The target is a thioredoxin family protein from a Dependentiae bacterium, and the binder is a nanobody, numbered sequentially along its chain.

Target: MNFKTIALTFVLCSTSLLLAHPTYLTSVEKYNSLFNSSKPMITMYTSPSCGPCMQMKPDFYKASNTHTDISFCLVEINKPEMKDLTQRLQIQSIPTIILSCDGKIIARTRGRLTKRELEQEITQFKDALAQRSKKSQETTKKLVPSADKNVKKAPVVRK
Starting nanobody: QVQLQESGGGLVQAGGSLRLSCAASGRTSSIGIVGWFRQAPGKEREFVATVRLNDDITVYADFVKGRFTLSRDNAKNMVYLQMNSLKPEDTAVYYCGADEENELPFLPRGYDYWGQGTQVTVSS

Computed backbone of the complex, before any changes:
């Protein structure tokens, strides 16, 4: 009889079921890890004192349970440890939603989204990613595999 | 300081085609994104298509289903919307919008500049 086999099976199942909630990001290092990963990411910039943000949060949480193929994250702009990030991204109003994948910002929307608008944003984001992925696969098929690494930059300056 | 002017609207039978144009003037070098929206009477202005000019990432609304194609001529500061297989439900005023950022906005409020619109009417 092998206890290790049973425990491993339960851990894998439990881990999958427990990862459906938004993650509050409290370090730029954690943000960068997710931002540069291949899993699509949606980040809501918020604060505890933002009424429109609080109105939007229930829909954001519900969407995170529906769209498990996307990392849903929250950043509180009032936290000093996130100040460098929010300044570089030029977060000038909240709520703000940024949609990103593979170290690139794809879309940004400012202001409160209704439930319908949030679901439309996510749908358009997934469509953009699907089109980009097809182009990337076609390019890779034509090129000999090499040490060619993409430099992922999303410098956005808004004055 | 950016001005947009749409053209190319008109009356067409169902199944027909139209090509809309968006001409940009003024400080056009600051434009990073151009989008098309439409508004039918009594409805909200809705997303049709958008393009990010620095890398040509282009996104279409679901109802387009391959019928519309965005293209552009950078030398003339023109963006085009080729509209094929038109249906009566495509009847609307079509607007082009522009934004100076490089991050796609899918809602009207994400665009800083707008044209006056061009009417498209598709008869059955």
């Amino acid at each position: 009889m092998n206890f290790k086999t049973i425990a491993l099976t339960f851990v894998l199942c439990s881990t999958s079921l427990l990862l459906a909630h938004p993650t509050y990001l409290t370090s730029v290092e954690k943000y960068n890890s997710l931002f540069n990963s291949s899993k699509p990411m949606i980040t809501m910039y918020t604060s505890p004192s933002c009424g429109p943000c609080m109105q939007m949060k229930p829909d954001f949480y519900k969407a995170s349970n529906t769209h498990t193929d996307i990392s849903f994250c929250l950043v509180e702009i009032n936290k000093p440890e996130m100040k460098d990030l929010t300044q570089r991204l030029q977060i000038q109003s909240i709520p703000t939603i940024i949609l990103s994948c593979d170290g690139k910002i794809i879309a940004r929307t400012r202001g409160r989204l209704t439930k319908r608008e949030l679901e439309q944003e996510i749908t358009q984001f997934k469509d953009a990613l699907a089109q980009r992925s097809k182009k990337s696969q076609e390019t890779t098929k034509k090129l000999v595999p090499s040490a060619d690494k993409n430099v992922k930059k999303a410098p956005v300056v808004r004055k | 300081q950016v001005q947009l002017q749409e053209s190319g609207g008109g009356l067409v039978q169902a199944g027909g085609s139209l090509r809309l144009s968006c001409a940009a003037s003024g400080r056009t070098s600051s434009i990073g994104i151009v989008g098309w929206f439409r508004q039918a009477p009594g409805k909200e202005r809705e997303f049709v298509a958008t393009v990010r000019l620095n890398d040509d990432i282009t996104v279409y609304a679901d109802f387009v289903k391959g019928r519309f194609t965005l293209s552009r001529d950078n030398a003339k500061n023109m963006v085009y919307l080729q509209m094929n297989s038109l249906k009566p439900e495509d009847t609307a005023v079509y607007y082009c919008g522009a934004d100076e950022e490089n991050e796609l906005p899918f809602l009207p409020r994400g665009y800083d500049y707008w044209g006056q619109g061009t009417q498209v009417t598709v008869s059955s």

Everything below about structure or binding comes from computed predictions; nothing here has been measured in a lab.

Round 1 makes two mutations in the nanobody's CDR3: tyrosine in place of Glu101 and tyrosine in place of Phe106. Glu101 only grazes the target's Arg110. Phe106 is more involved, lying against the target's Ala107 on a strand and Glu121 and Gln124 on a helix. The pair is expected to reduce affinity sharply, so the template is unchanged. The model finds no dependable placement for this variant, so new contacts can't be read. Tyrosine may be putting a polar hydroxyl where a bare ring fits better, but the lost charge at 101 could matter too.

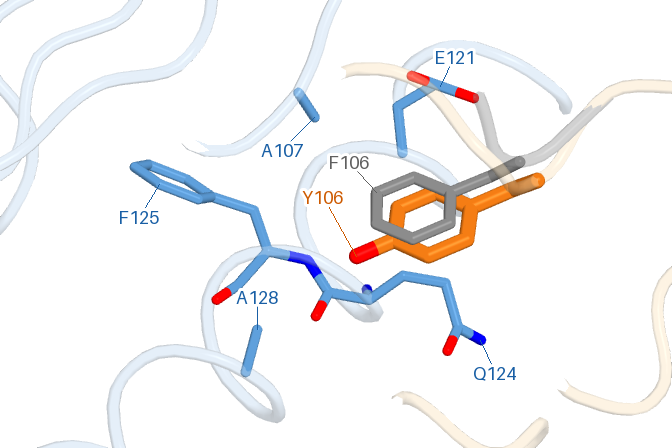
Close-up of tyrosine in place of Phe106, laid onto the template's pose, with the old side chain gray, the new one orange and the target's Ala107, Glu121, Gln124, Phe125 and Ala128 blue. Dashes in these pictures mark polar contacts in a single prediction; the description keeps to bonds found in a majority of the models.

Round 2 has three CDR3 mutations: proline in place of Leu104, arginine in place of Leu107, and tyrosine in place of Asp112. Leu104 pairs backbone to backbone with the target's Ile106 and Arg108, and its side chain rests on Ala107. Leu107 sits against the target's Thr109 and Glu117, while Asp112 has no lasting contact. This is a poorer predicted binder, and the template stays. Pro104 keeps only the backbone bond to Arg108, and the whole pose shifts. Arg107, meanwhile, forms a salt bridge with the target's Glu117 and also touches Glu121. Proline's limited capacity for backbone hydrogen bonding is a likely part of the problem, though the three changes aren't separated.

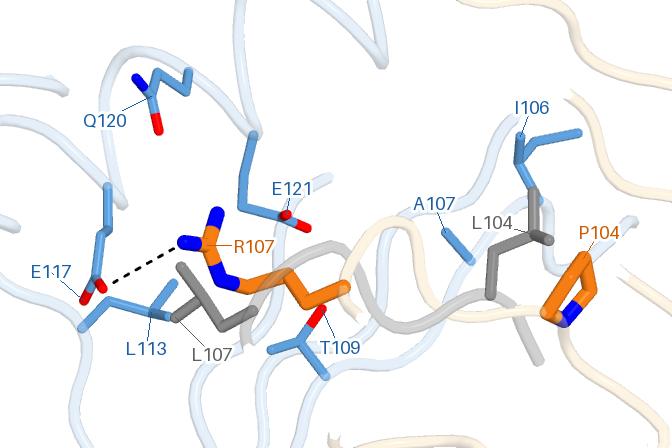
Close-up of arginine in place of Leu107 and proline in place of Leu104, with the target's Ile106, Ala107, Thr109, Leu113, Glu117, Gln120 and Glu121.

In round 3, proline goes in place of Phe106, isoleucine in place of Leu107, and tryptophan in place of Arg109. Phe106 and Leu107 have the contacts already described; the side chain of Arg109 hydrogen-bonds to the backbone of the target's Arg110 and Arg112. The predicted effect is strongly negative, and the template carries on as before. Again there is no reliable pose to inspect. Tryptophan can't replace arginine's positive charge and proline has no aromatic ring, so more than one of these swaps may be to blame.

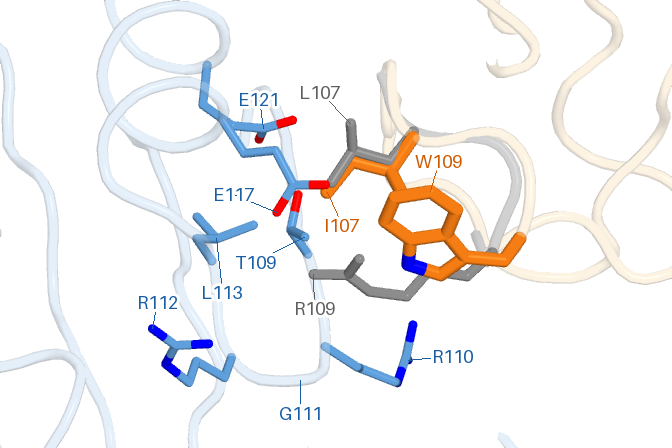
Close-up of tryptophan in place of Arg109 and isoleucine in place of Leu107, laid onto the template's pose, with the target's Thr109, Arg110, Gly111, Arg112, Leu113, Glu117 and Glu121.

Round 4 puts leucine in place of Phe106, arginine in place of Leu107, and glutamate in place of Asp112. The template's Phe106 still covers the target's Ala107, Glu121 and Gln124, Leu107 still meets Thr109 and Glu117, and Asp112 still touches nothing steadily. A large predicted loss follows, and the template is kept. The variant's contacts are too uncertain to interpret. Leucine is greasy like phenylalanine but smaller and not aromatic, which may leave the site at 106 poorly filled.

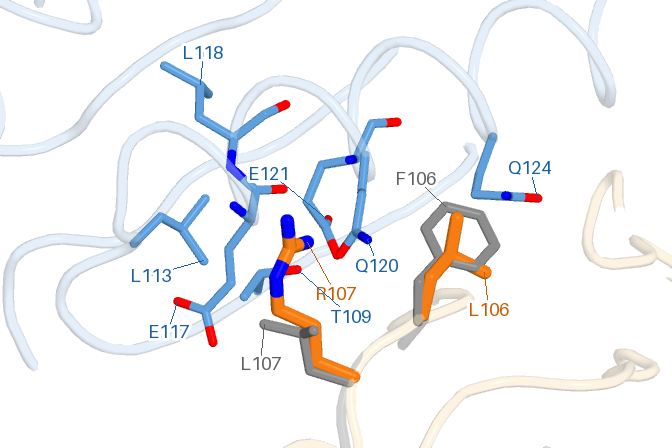
Close-up of arginine in place of Leu107 and leucine in place of Phe106, laid onto the template's pose, with the target's Thr109, Leu113, Glu117, Leu118, Gln120, Glu121 and Gln124.

Round 5 repeats leucine in place of Phe106, this time with valine in place of Thr58 in CDR2. Thr58 has only a light touch on the target's Gln131. The combination is predicted to weaken binding severely, so neither mutation is carried forward. With no settled pose, the structure itself explains little. Since Thr58 contributes so little contact, the loss of the aromatic ring at 106 is the likelier cause, but this pair can't prove it.

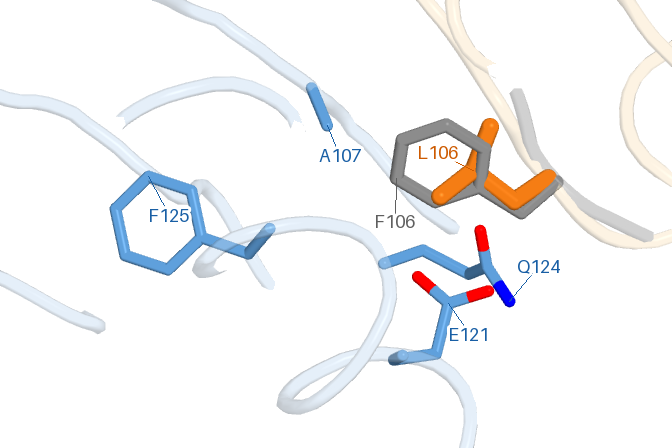
Close-up of leucine in place of Phe106, laid onto the template's pose, with the target's Ala107, Glu121, Gln124 and Phe125.

Round 6 pairs leucine in place of Phe106 with isoleucine in place of Leu104. Leu104 is the residue with the two backbone bonds to the target's Ile106 and Arg108. This variant is a far poorer predicted binder, and the template holds. No trustworthy contacts come out of the model. Leucine and isoleucine are the same size and equally nonpolar, so the change at 104 looks the milder of the two, and suspicion falls on 106 again.

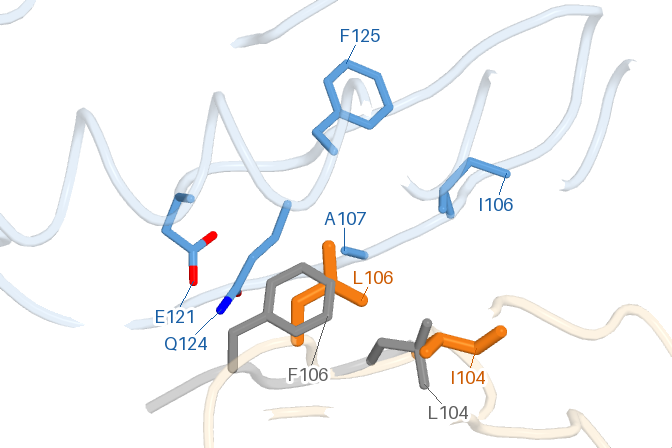
Close-up of leucine in place of Phe106 and isoleucine in place of Leu104, with the target's Ile106, Ala107, Glu121, Gln124 and Phe125.

Round 7 keeps Phe106 and combines isoleucine in place of Leu104 with arginine in place of Leu107. In the template, Leu104 has its backbone bonds and its contact with Ala107, and Leu107 touches the target's Thr109 and Glu117. Here the mutations are expected to enhance affinity, and both enter the template. Ile104 preserves every contact of the old leucine. Arg107 now reaches the target's Thr109, Leu113, Glu117 and Glu121; its positive charge probably suits the two glutamates. One cost is that the nanobody's Arg52, in CDR2, gives up its bond to the backbone of Ile105 and ends up near the target's Arg132, a like charge.

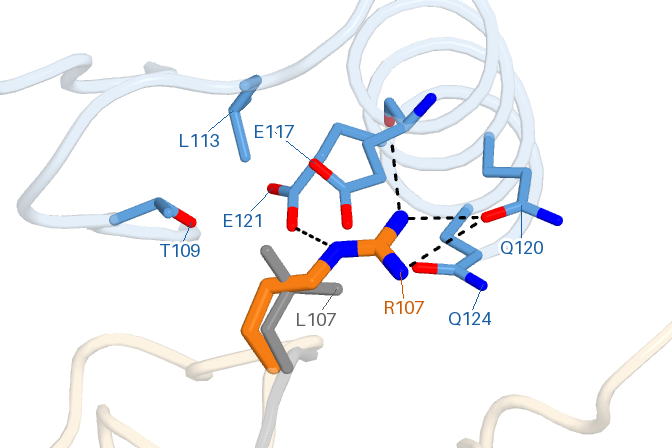
Close-up of arginine in place of Leu107, with the target's Thr109, Leu113, Glu117, Gln120, Glu121 and Gln124.

Round 8 brings valine in place of Ile33 in CDR1, aspartate in place of Glu103, and leucine in place of Ile104, which restores the original residue there. Ile33 has no steady contact. Glu103 rests on the target's Ile105, Ala107 and Arg108 and forms a salt bridge with Arg108. The result is a better predicted binder, and all three mutations join the template. Asp103 keeps the salt bridge and the neighbors, as expected for a shorter side chain with the same charge. Leu104 adds contact with the target's Ile106, and Arg52 now bonds to the backbone of both Ile105 and Ile106. Which mutation deserves the credit is unresolved.

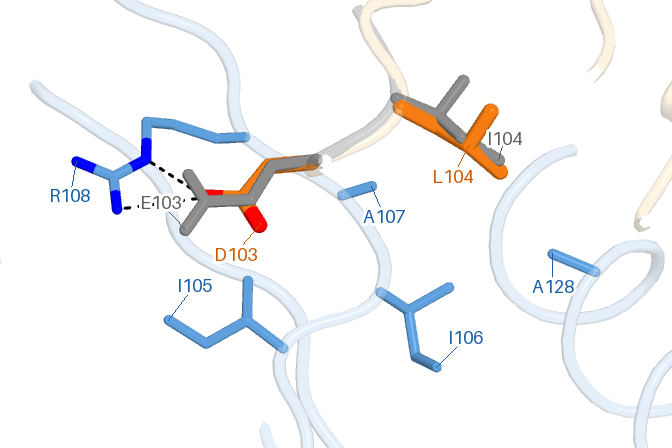
Close-up of aspartate in place of Glu103 and leucine in place of Ile104, with the target's Ile105, Ile106, Ala107, Arg108 and Ala128.

Round 9 tests isoleucine in place of Thr58, glutamine in place of Arg107, and glutamate in place of Arg109. By now Arg107 has salt bridges to the target's Glu117 and Glu121, and Arg109 bonds to the backbone of Arg110. Predicted affinity drops heavily, and the template is untouched. The pose isn't dependable. Neutral glutamine can't form those salt bridges, which is a reasonable explanation, but Glu109 also reverses a charge.

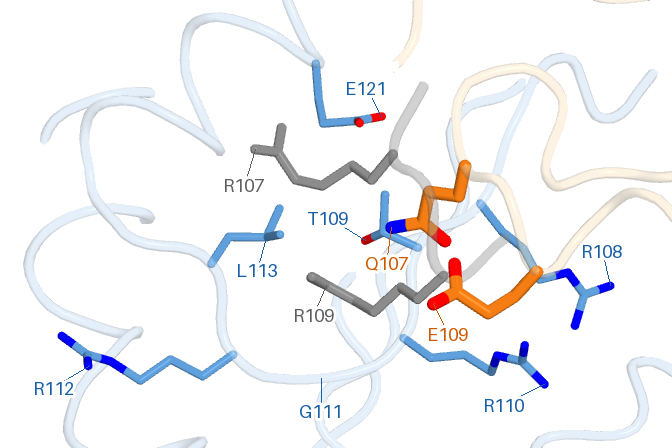
Close-up of glutamine in place of Arg107 and glutamate in place of Arg109, with the target's Arg108, Thr109, Arg110, Gly111, Arg112, Leu113 and Glu121.

Round 10 consists of glutamate in place of Asp56, lysine in place of Phe106, and threonine in place of Arg109. Asp56, in CDR2, makes only slight contact with the target's Lys135. The other two hold the contacts described earlier. This trio is predicted to weaken binding by a wide margin and is dropped. No contacts can be read with confidence. Lysine swaps a nonpolar ring for a charged chain, probably a bad trade beside Ala107.

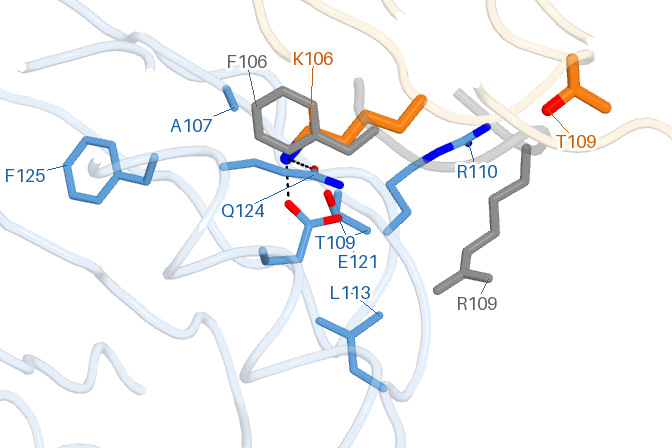
Close-up of lysine in place of Phe106 and threonine in place of Arg109, with the target's Ala107, Thr109, Arg110, Leu113, Glu121, Gln124 and Phe125.

Round 11 places leucine in place of Pro105 and glutamate in place of Arg109. Pro105 brushes the target's Arg108; Arg109 has its bond to the backbone of Arg110. Predicted affinity is about level with the template, which stays. Leu105 touches Arg108 as lightly as proline did, and Glu109 loses the hydrogen bond, keeping only a faint contact with Arg110. So that bond seems dispensable here, unless Leu105 is compensating. It also makes Glu109 a weaker suspect for round 9.

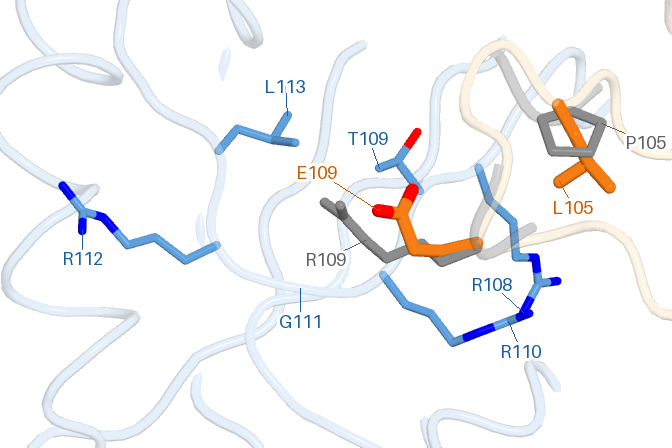
Close-up of glutamate in place of Arg109 and leucine in place of Pro105, with the target's Arg108, Thr109, Arg110, Gly111, Arg112 and Leu113.

Round 12 has glutamine in place of Asp103, methionine in place of Phe106, and leucine in place of Arg109. Asp103 holds the salt bridge to the target's Arg108. The predicted loss is large, and the template survives. With the pose unsettled, the likely reasons come from chemistry alone: glutamine has no charge to pair with Arg108, and methionine has no ring.

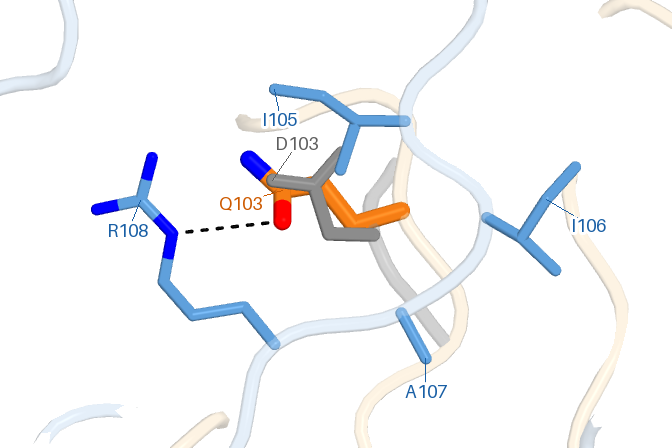
Close-up of glutamine in place of Asp103, with the target's Ile105, Ile106, Ala107 and Arg108.

Round 13 joins leucine in place of Asp56 with phenylalanine in place of Leu104. Asp56 grazes Lys135, and Leu104 has its backbone bonds plus contacts with the target's Ile106 and Ala107. Affinity is expected to fall steeply, so the template doesn't change. Oddly, Phe104 retains all of leucine's listed contacts. Around it, Arg52 loses its bond to the backbone of Ile106, Ile57 leaves the target's Ala128, and the nanobody's Glu44 comes near Glu117, a like charge. The bulkier ring may be disturbing its surroundings, but these shifts don't fully explain so large a drop.

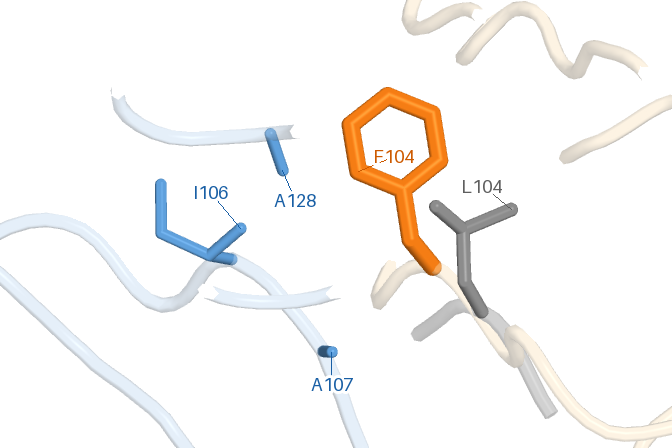
Close-up of phenylalanine in place of Leu104, with the target's Ile106, Ala107 and Ala128.

Round 14 introduces alanine in place of Pro108 and alanine in place of Asp112, both in CDR3 and neither in steady contact with the target. The predicted effect is positive, and both alanines are carried forward. They make no target contacts either, so the interface offers no explanation.

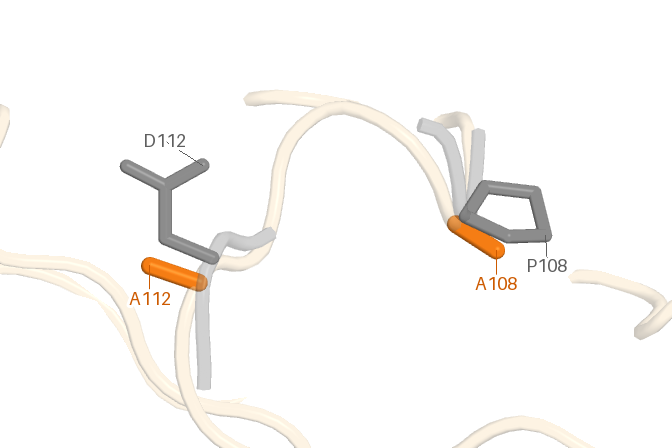
Close-up of alanine in place of Pro108 and alanine in place of Asp112, with no target residue close enough to be drawn.

Round 15 mutates three positions: isoleucine in place of Asn54 in CDR2, leucine in place of Pro105, and asparagine in place of Gly110. Asn54 and Gly110 have no steady contact, and Pro105 only skims Arg108. Together they are predicted to strengthen binding, and all three are kept. The pose shifts. Leu105 now rests properly on Arg108, and Asn110 contacts the target's Arg110 and hydrogen-bonds to its backbone through both its own backbone and its side chain. Glycine has no side chain to offer, so Asn110 is a plausible contributor. Arg107 also gains contact with Leu113, while Asp103 lies less closely against Arg108.

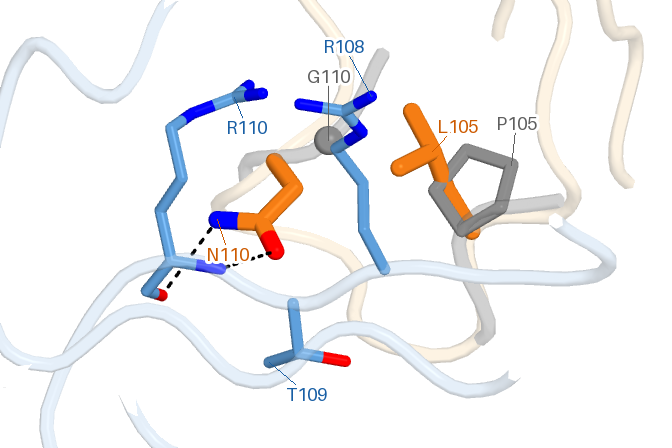
Close-up of asparagine in place of Gly110 and leucine in place of Pro105, with the target's Arg108, Thr109 and Arg110.

Round 16 sets isoleucine in place of Thr58 and serine in place of Asp99. Thr58 now has a backbone hydrogen bond to the target's Gln131; Asp99 touches nothing steadily. No real change in affinity is predicted, and the template remains. Ile58 keeps only a light touch on Gln131, Glu101 loses contact with Arg108, and Asn110 loses its backbone's bond to Arg110. These losses seem to cost little in the prediction.

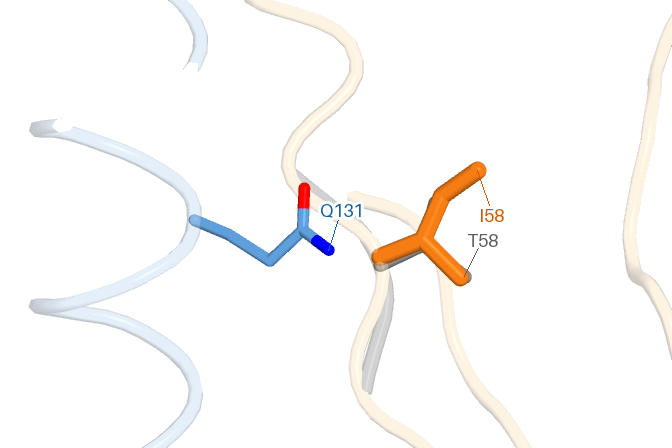
Close-up of isoleucine in place of Thr58, with the target's Gln131.

The best design overall is therefore the one from round 15, with a large predicted gain over the starting nanobody: QVQLQESGGGLVQAGGSLRLSCAASGRTSSIGVVGWFRQAPGKEREFVATVRLIDDITVYADFVKGRFTLSRDNAKNMVYLQMNSLKPEDTAVYYCGADEENDLLFRARNYAYWGQGTQVTVSS

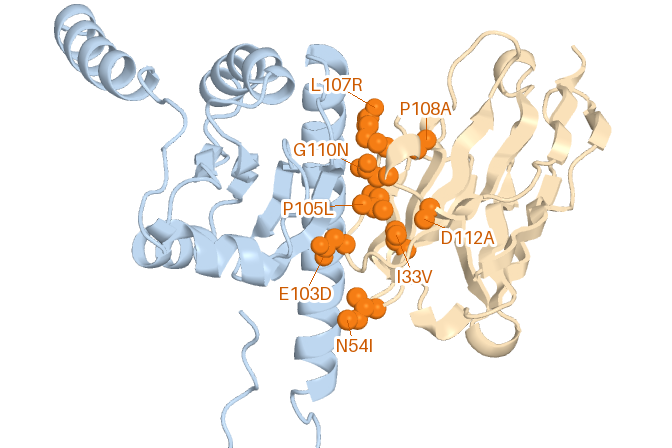
The whole final complex, with the target pale blue, the nanobody pale orange and the side chains that differ from the start shown as orange spheres.

What the predictions favor is a CDR3 that pairs with the target's strand at Ile106 and Arg108 while reaching the helix with Glu117, Glu121 and Gln124. Position 106 wants phenylalanine: tyrosine, proline, leucine, lysine and methionine all appear in heavy predicted losses, though always alongside another mutation. Position 104 suits leucine, with isoleucine acceptable in one good combination; proline and phenylalanine are best avoided. Position 107 favors arginine, facing two glutamates, provided Phe106 is intact. An acid at 103 matches the target's Arg108, and Glu101 forms a salt bridge with it too in the final model. Asparagine at 110 and leucine at 105 look useful, but they arrived together. Arg109 makes good contacts, yet glutamate was tolerated there once, so its importance is uncertain. In CDR2, Arg52, Ile57 and Val59 support the interface but were never mutated, and position 58 seems forgiving of isoleucine. Above all, avoid trading away the ring at 106 or the charges facing Arg108 and the glutamates.